Researcher: How does a minibinder grip a largely helical site where tyrosines and aliphatic side chains lie beside charged residues and exposed backbone? The target is an ArsR-family transcriptional regulator from Bacillota.

Target: MMMDHFSSDQAVNIYKSLGEPTRYLIVQLLLQHNQLSCTEIKDKINQVANSTLSHHLKLLKDCQVLQCTRRGKLRLYSCNKEVLTLYAPYLLK

Starting binder: NFDGNLNPEQLRELEQYLLENLAKLFSEVQAAKRGELDAAAVLRRVEAFDREVRRIFERNKASFGREQTHDFGFVLRTLRHFKRVLRRLLQ

Folding the sequences together gives this model.
Amino acid sequence: MMMDHFSSDQAVNIYKSLGEPTRYLIVQLLLQHNQLSCTEIKDKINQVANSTLSHHLKLLKDCQVLQCTRRGKLRLYSCNKEVLTLYAPYLLK
Amino acid sequence: NFDGNLNPEQLRELEQYLLENLAKLFSEVQAAKRGELDAAAVLRRVEAFDREVRRIFERNKASFGREQTHDFGFVLRTLRHFKRVLRRLLQ
Repeated sequence: MMMDHFSSDQAVNIYKSLGEPTRYLIVQLLLQHNQLSCTEIKDKINQVANSTLSHHLKLLKDCQVLQCTRRGKLRLYSCNKEVLTLYAPYLLK
Repeated sequence: NFDGNLNPEQLRELEQYLLENLAKLFSEVQAAKRGELDAAAVLRRVEAFDREVRRIFERNKASFGREQTHDFGFVLRTLRHFKRVLRRLLQ
């Protein structure tokens, strides 16, 4: 992906997603564990107050902070390290 | 502008203000990396916004909850990163 696709709208969406505490925690968990299914993320985040996990994952995926692949029946989420390197590299270390 | 006793609509406006300015500064940092903007000028704008963010936080922190506290921390960490990048360019 060409890095010249980082528009003002994309940067706003990425920072809005990372600025929310639950989504920030999801990103940290996926950096720590490399990839997790939705069920595994839910088990690790057992105090998600007024939002469903699937809504948070959709927002993170839509702004490309996360990516999702299939392995058989499972959907596995992982961080998009190219996006994080560009927008918030301090999260990677 | 954001001078305490913020209602929920004003808190949403503050969040949008912070995020839009952060995104604008991100774009300016990228342009400075490409040599399209003066890195020293971008650094001065990042430093000015950092001061403004801290002033807004100090004026309003008693009424901030978990979400606003996280937002400000995230914004300040991102601005710290922008300053690091720009200072490296200026070496």

Modeller: The binder presents its first and third helices to that site. All structures and outcomes here are computed from predicted interfaces, not measured. Each candidate makes a substitution in the template, the best binder so far.

Researcher: Where does Q30L land relative to the starting template?

Modeller: Below it in the predictions. On helix 1, glutamine touches target F6. Leucine meets target L86 instead, and binder F26 also loses target F6, which may explain the cost.

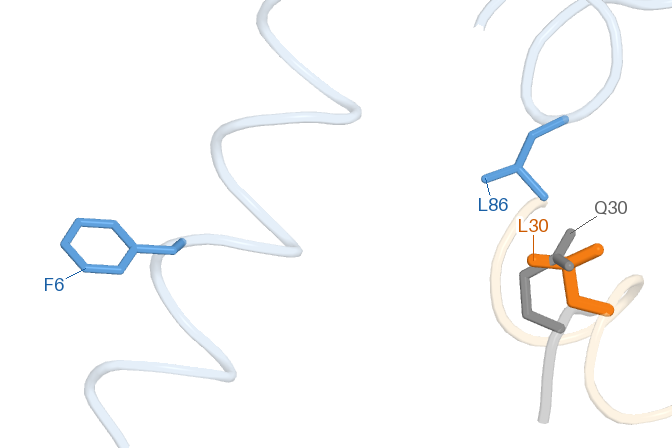
Q30L with target F6 and L86; the old side chain is gray, the new one orange and the target's residues blue. Each close-up shows one of several predicted models, with close polar atoms joined by dashes; only those that persist from model to model count as bonds in the text.

Researcher: Is F26H likely to harm binding?

Modeller: Yes, it is likely harmful. This helix 1 phenylalanine nestles among target F6, Y15, L86 and Y87. Histidine keeps the tyrosines and hydrogen-bonds to Y15, but loses F6 and L86. The bond apparently cannot repay the lost hydrophobic contact.

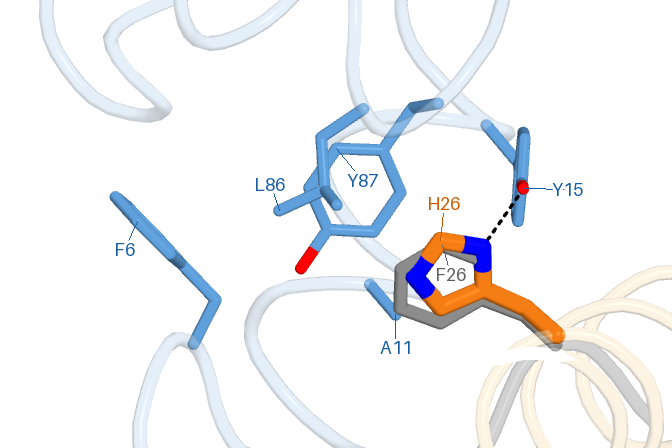
F26H with target F6, A11, Y15, L86 and Y87.

Researcher: Would you expect A23I to destabilise the complex?

Modeller: Yes, probably severely. Alanine on helix 1 fits against target A11 and V12. The isoleucine candidate cannot be placed reliably, so crowding by its branched side chain is only an inference.

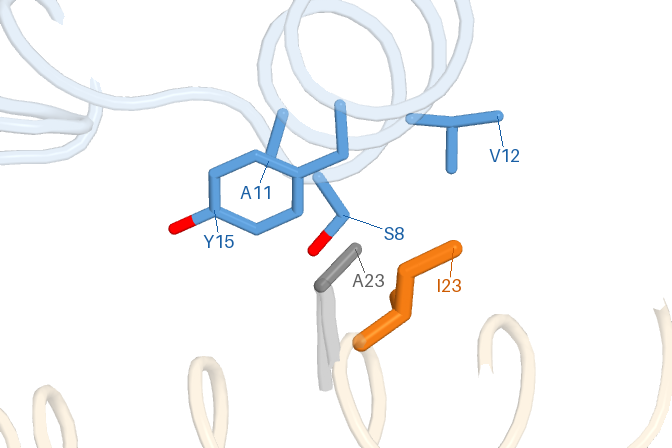
A23I with target S8, A11, V12 and Y15.

Researcher: Weaker or stronger: the binder with H70F?

Modeller: Predicted stronger, and it becomes the template. Histidine on helix 3 hydrogen-bonds to the target's G19 backbone and touches its E20, P21 and Y24. Phenylalanine only grazes G19, but binder D71 gains a backbone-to-backbone hydrogen bond with that glycine, and binder E67 no longer sits near the like-charged target E20. The benefit may come from this rearrangement.

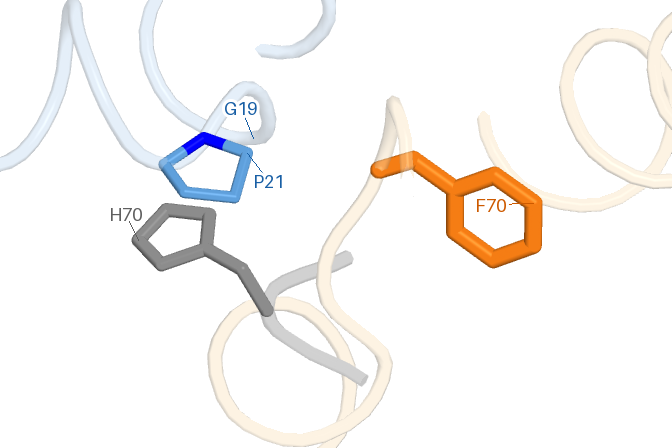
H70F with target G19 and P21, the old binder overlaid on the new pose.

Researcher: What consequence does E67S have for binding?

Modeller: Essentially none is predicted, so E67 stays. Neither side chain makes a lasting target contact from this helix 3 position in the current template.

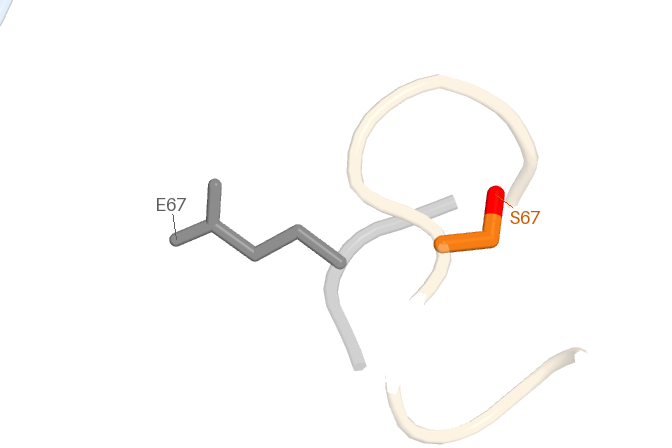
E67S, with no target residue close enough to draw.

Researcher: Where does F70S land against the template?

Modeller: Below it, as modelled. Serine hydrogen-bonds to the target's G19 backbone and, along with binder R66, touches target P21. However, binder D71 loses its backbone bond and binder R84 approaches the like-charged target K93, plausibly outweighing those gains.

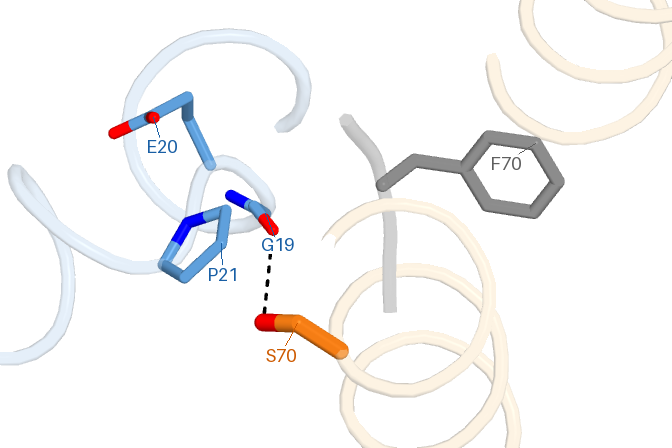
F70S with target G19, E20 and P21, the old binder overlaid on the new pose.

Researcher: Is F70Q likely to hurt binding?

Modeller: Yes, a large loss is predicted. Glutamine trades the light touch on target G19 for contact with target P21, and binder D71 again loses its backbone bond. Unlike serine, glutamine supplies no replacement bond, perhaps explaining the steeper fall.

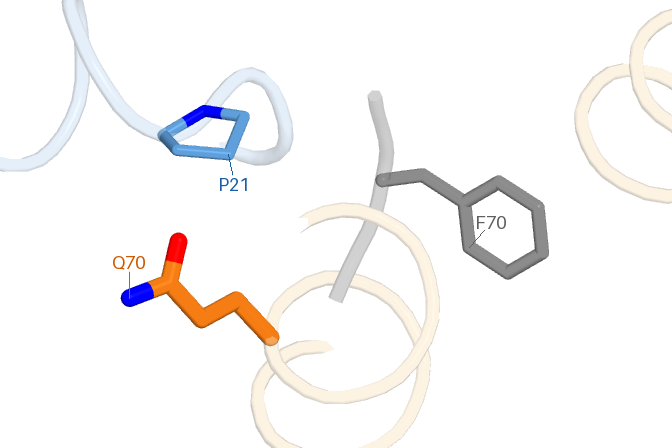
F70Q with target P21, the old binder overlaid on the new pose.

Researcher: Would you expect L25F to destabilise the complex?

Modeller: No, it likely stabilises it, and the template now carries H70F and L25F. Neither residue at this helix 1 position steadily touches the target, and binder F26 loses contact with target Y15. The contacts do not explain the gain.

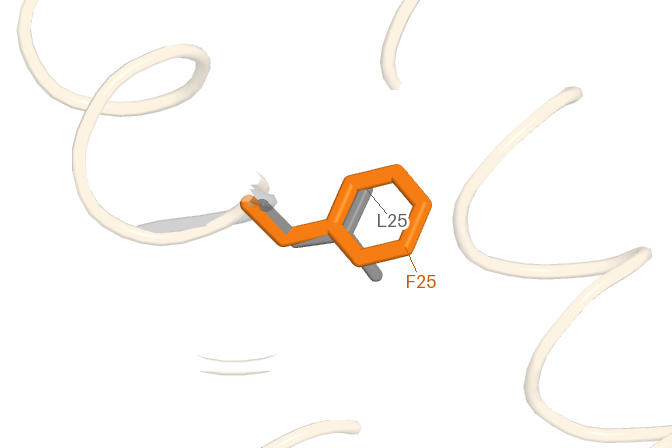
L25F, with no target residue close enough to draw.

Researcher: Weaker or stronger with L22F?

Modeller: Much weaker, by prediction. Both residues reach target Y15 from helix 1, but with phenylalanine, binder A23 loses target A11 and V12. The larger ring may prop the helices apart.

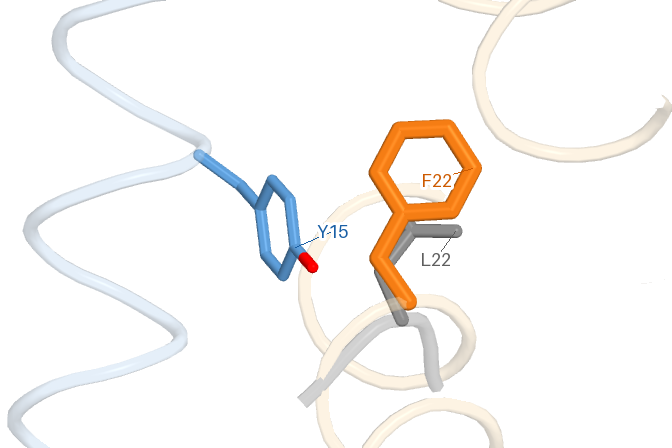
L22F with target Y15.

Researcher: What does the reversal F70H do to binding?

Modeller: Predicted binding weakens. Phenylalanine rests on target G19, whereas histidine bonds to that backbone and adds target P21 and Y24. Binder D71 loses its own bond to the glycine, as with serine and glutamine, suggesting that bond matters in this template.

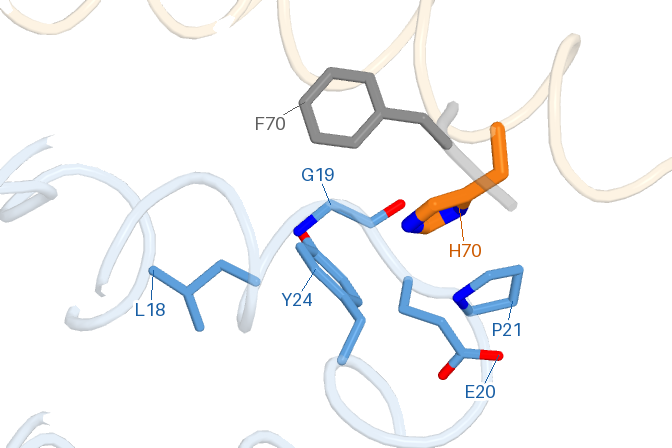
F70H with target L18, G19, E20, P21 and Y24, the old binder overlaid on the new pose.

Researcher: Where does the F82E candidate land?

Modeller: Far below the template in the predictions. Phenylalanine on helix 3 leans against target Y15, which glutamate scarcely reaches. Binder F26 and F70 gain contacts, but binder D71 loses its backbone bond. Placing a charge in hydrophobic surroundings is probably costly.

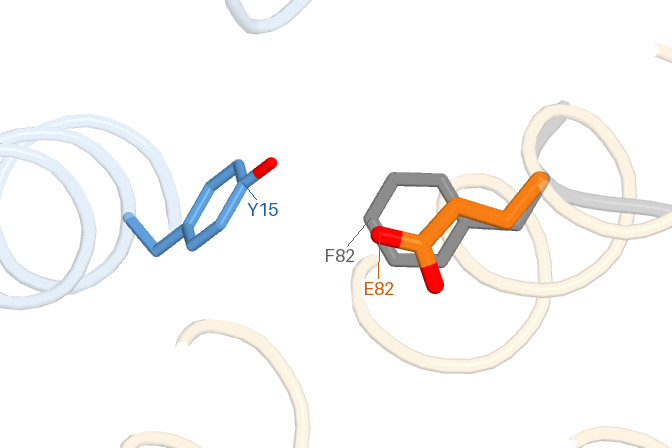
F82E with target Y15.

Researcher: Is D71F likely to be harmful?

Modeller: No, it is likely very beneficial, and it joins the template. On helix 3, the backbone bond to target G19 gives way to packing against that glycine. Binder L19 gains target V12, and binder E67 reaches target P21, though it also nears the like-charged E20. Glycine leaves its backbone accessible, and covering it with a nonpolar side chain seems worth more than the bond.

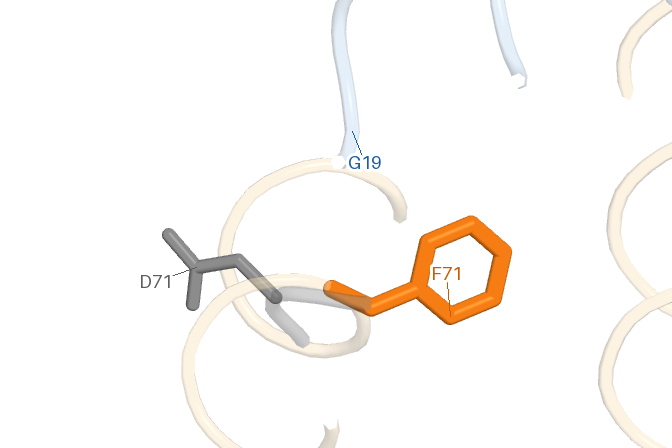
D71F with target G19.

Researcher: Would you expect F26Y to destabilise the complex?

Modeller: No, stability likely stays about the same, so F26 remains. Tyrosine keeps target Y87 and exchanges target L86 for Y15. Given the histidine result, a six-membered aromatic ring appears to suit this position.

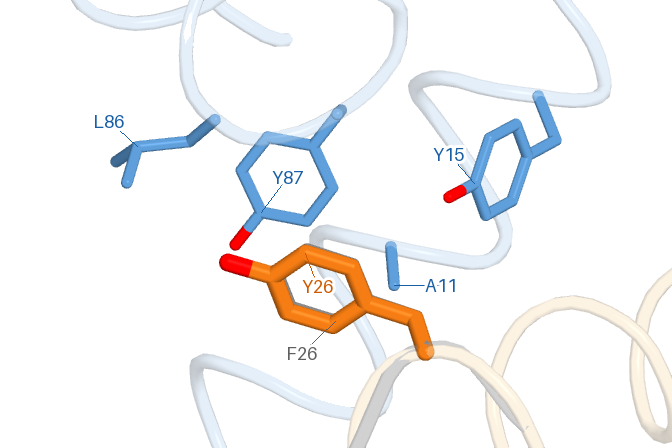
F26Y with target A11, Y15, L86 and Y87.

Researcher: Weaker or stronger with F71L?

Modeller: Neither, as predicted, and F71 stays. Leucine also covers target G19, although binder L19 loses target V12. Nonpolar character seems to matter more here than aromaticity.

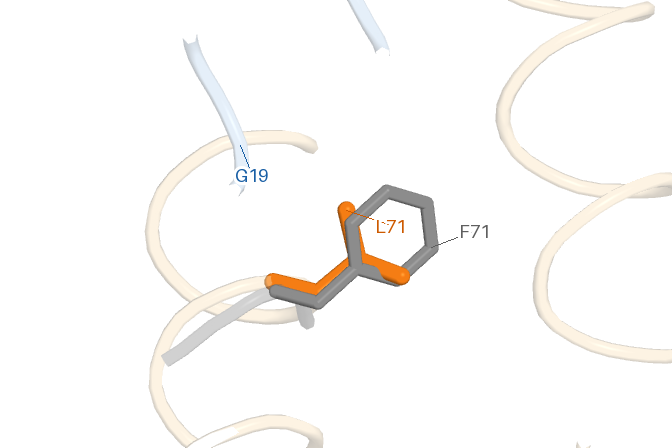
F71L with target G19.

Researcher: What consequence does T78Y have?

Modeller: Binding is expected to weaken. Threonine on helix 3 touches target Y15 and hydrogen-bonds to target Y90. Tyrosine bonds instead to the target's Y15 and the backbone of its Y87, while touching A88 and Y90. Binder F26 and S27 gain contacts, but binder A23, E67 and H81 lose target A11, P21 and P89 respectively. The added bulk may shift the whole fit.

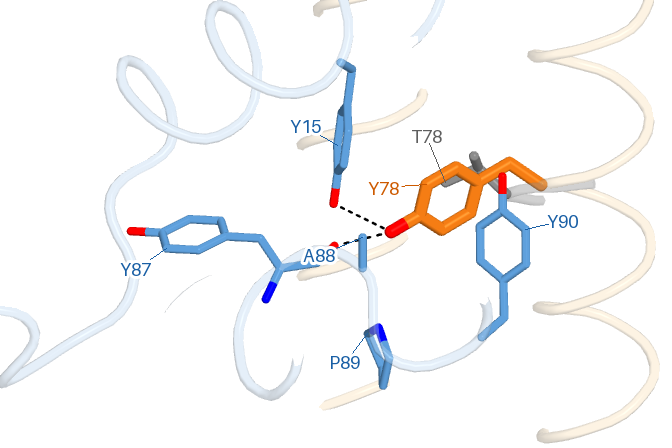
T78Y with target Y15, Y87, A88, P89 and Y90.

Researcher: Where does F74V land relative to the template?

Modeller: On par in the predictions, so it is not adopted. From helix 3, phenylalanine spans target Y15, L18, G19 and Y24, and valine keeps all but Y15. Binder A23 moves from target A11 to S8, binder E67 loses target P21, and binder R77 gains target Y90, possibly compensating.

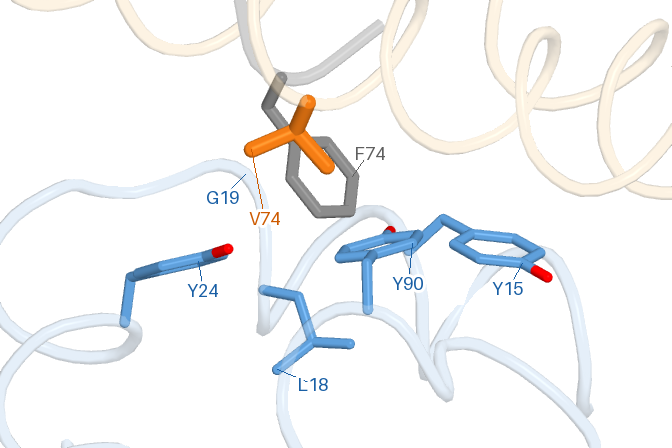
F74V with target Y15, L18, G19, Y24 and Y90.

Researcher: Is F74N likely to harm binding?

Modeller: No, it is likely neutral, and F74 stays. Asparagine retains only target G19, while binder R77 again reaches target Y90. The ring's broad contact is apparently dispensable.

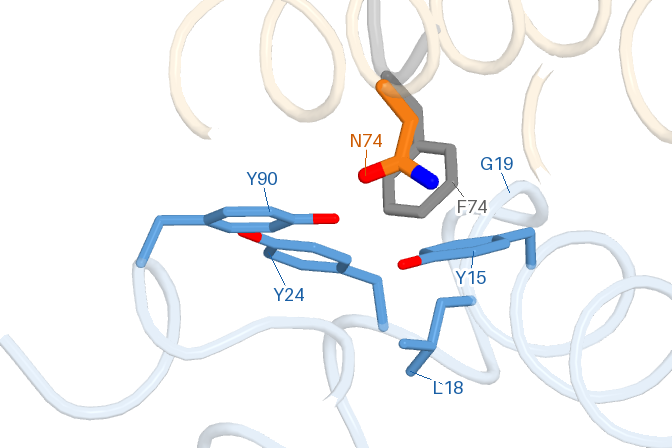
F74N with target Y15, L18, G19, Y24 and Y90.

Researcher: Would you expect F70H to destabilise the complex in this template?

Modeller: No, predicted stability is about unchanged, and F70 stays. Both rings lie against target G19, E20, P21 and Y24, and histidine adds a hydrogen bond to the target's L18 backbone. With binder F71 present, there is no D71 bond to lose, which may be why histidine is now tolerated.

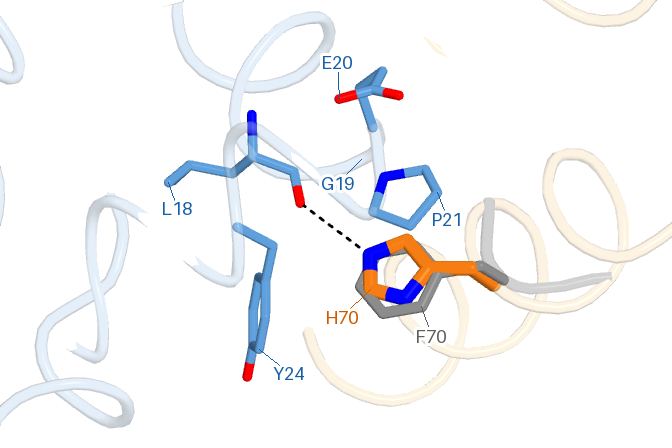
F70H with target L18, G19, E20, P21 and Y24.

Researcher: Which design is best overall?

Modeller: The one carrying L25F, H70F and D71F. It is predicted to be far better than the start, with a confidently modelled interface.

Final binder: NFDGNLNPEQLRELEQYLLENLAKFFSEVQAAKRGELDAAAVLRRVEAFDREVRRIFERNKASFGREQTFFFGFVLRTLRHFKRVLRRLLQ

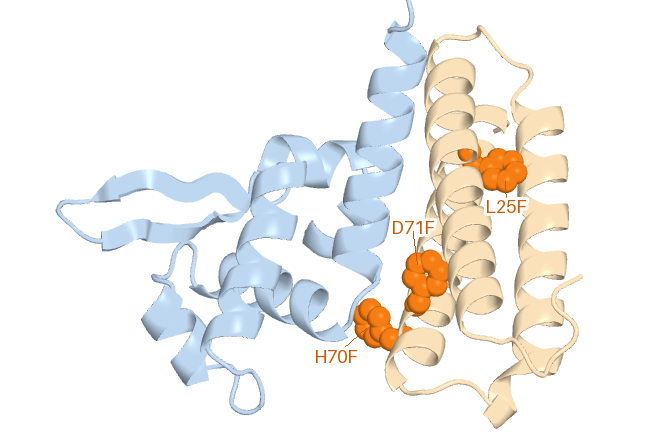
The final complex, with the target pale blue, the binder pale orange and the side chains of L25F, H70F and D71F as orange spheres.

Researcher: What does this target want from a binder?

Modeller: The predictions favor closely fitted nonpolar surface. On binder helix 1, that means L19 and L22 against target Y15, a small A23 beside target A11, and phenylalanine or tyrosine at 26 against target Y87. They also prefer glutamine to leucine at 30 and, for unclear reasons, phenylalanine at 25.

On helix 3, they favor phenylalanine or leucine at 71 over target G19, and phenylalanine at 70 beside target P21, with histidine comparable once F71 is present. Binder T78 supplies a compact hydrogen-bonding partner for target Y90, with binder H81 alongside. Position 74 tolerates smaller residues despite its many contacts.

They disfavor extra bulk at binder positions 22, 23 and 78, histidine at 26, acidic residues at 71 and 82, and, at least alongside D71, polar residues at 70. A new hydrogen bond is no assurance of better predicted binding when it disturbs the neighbouring fit.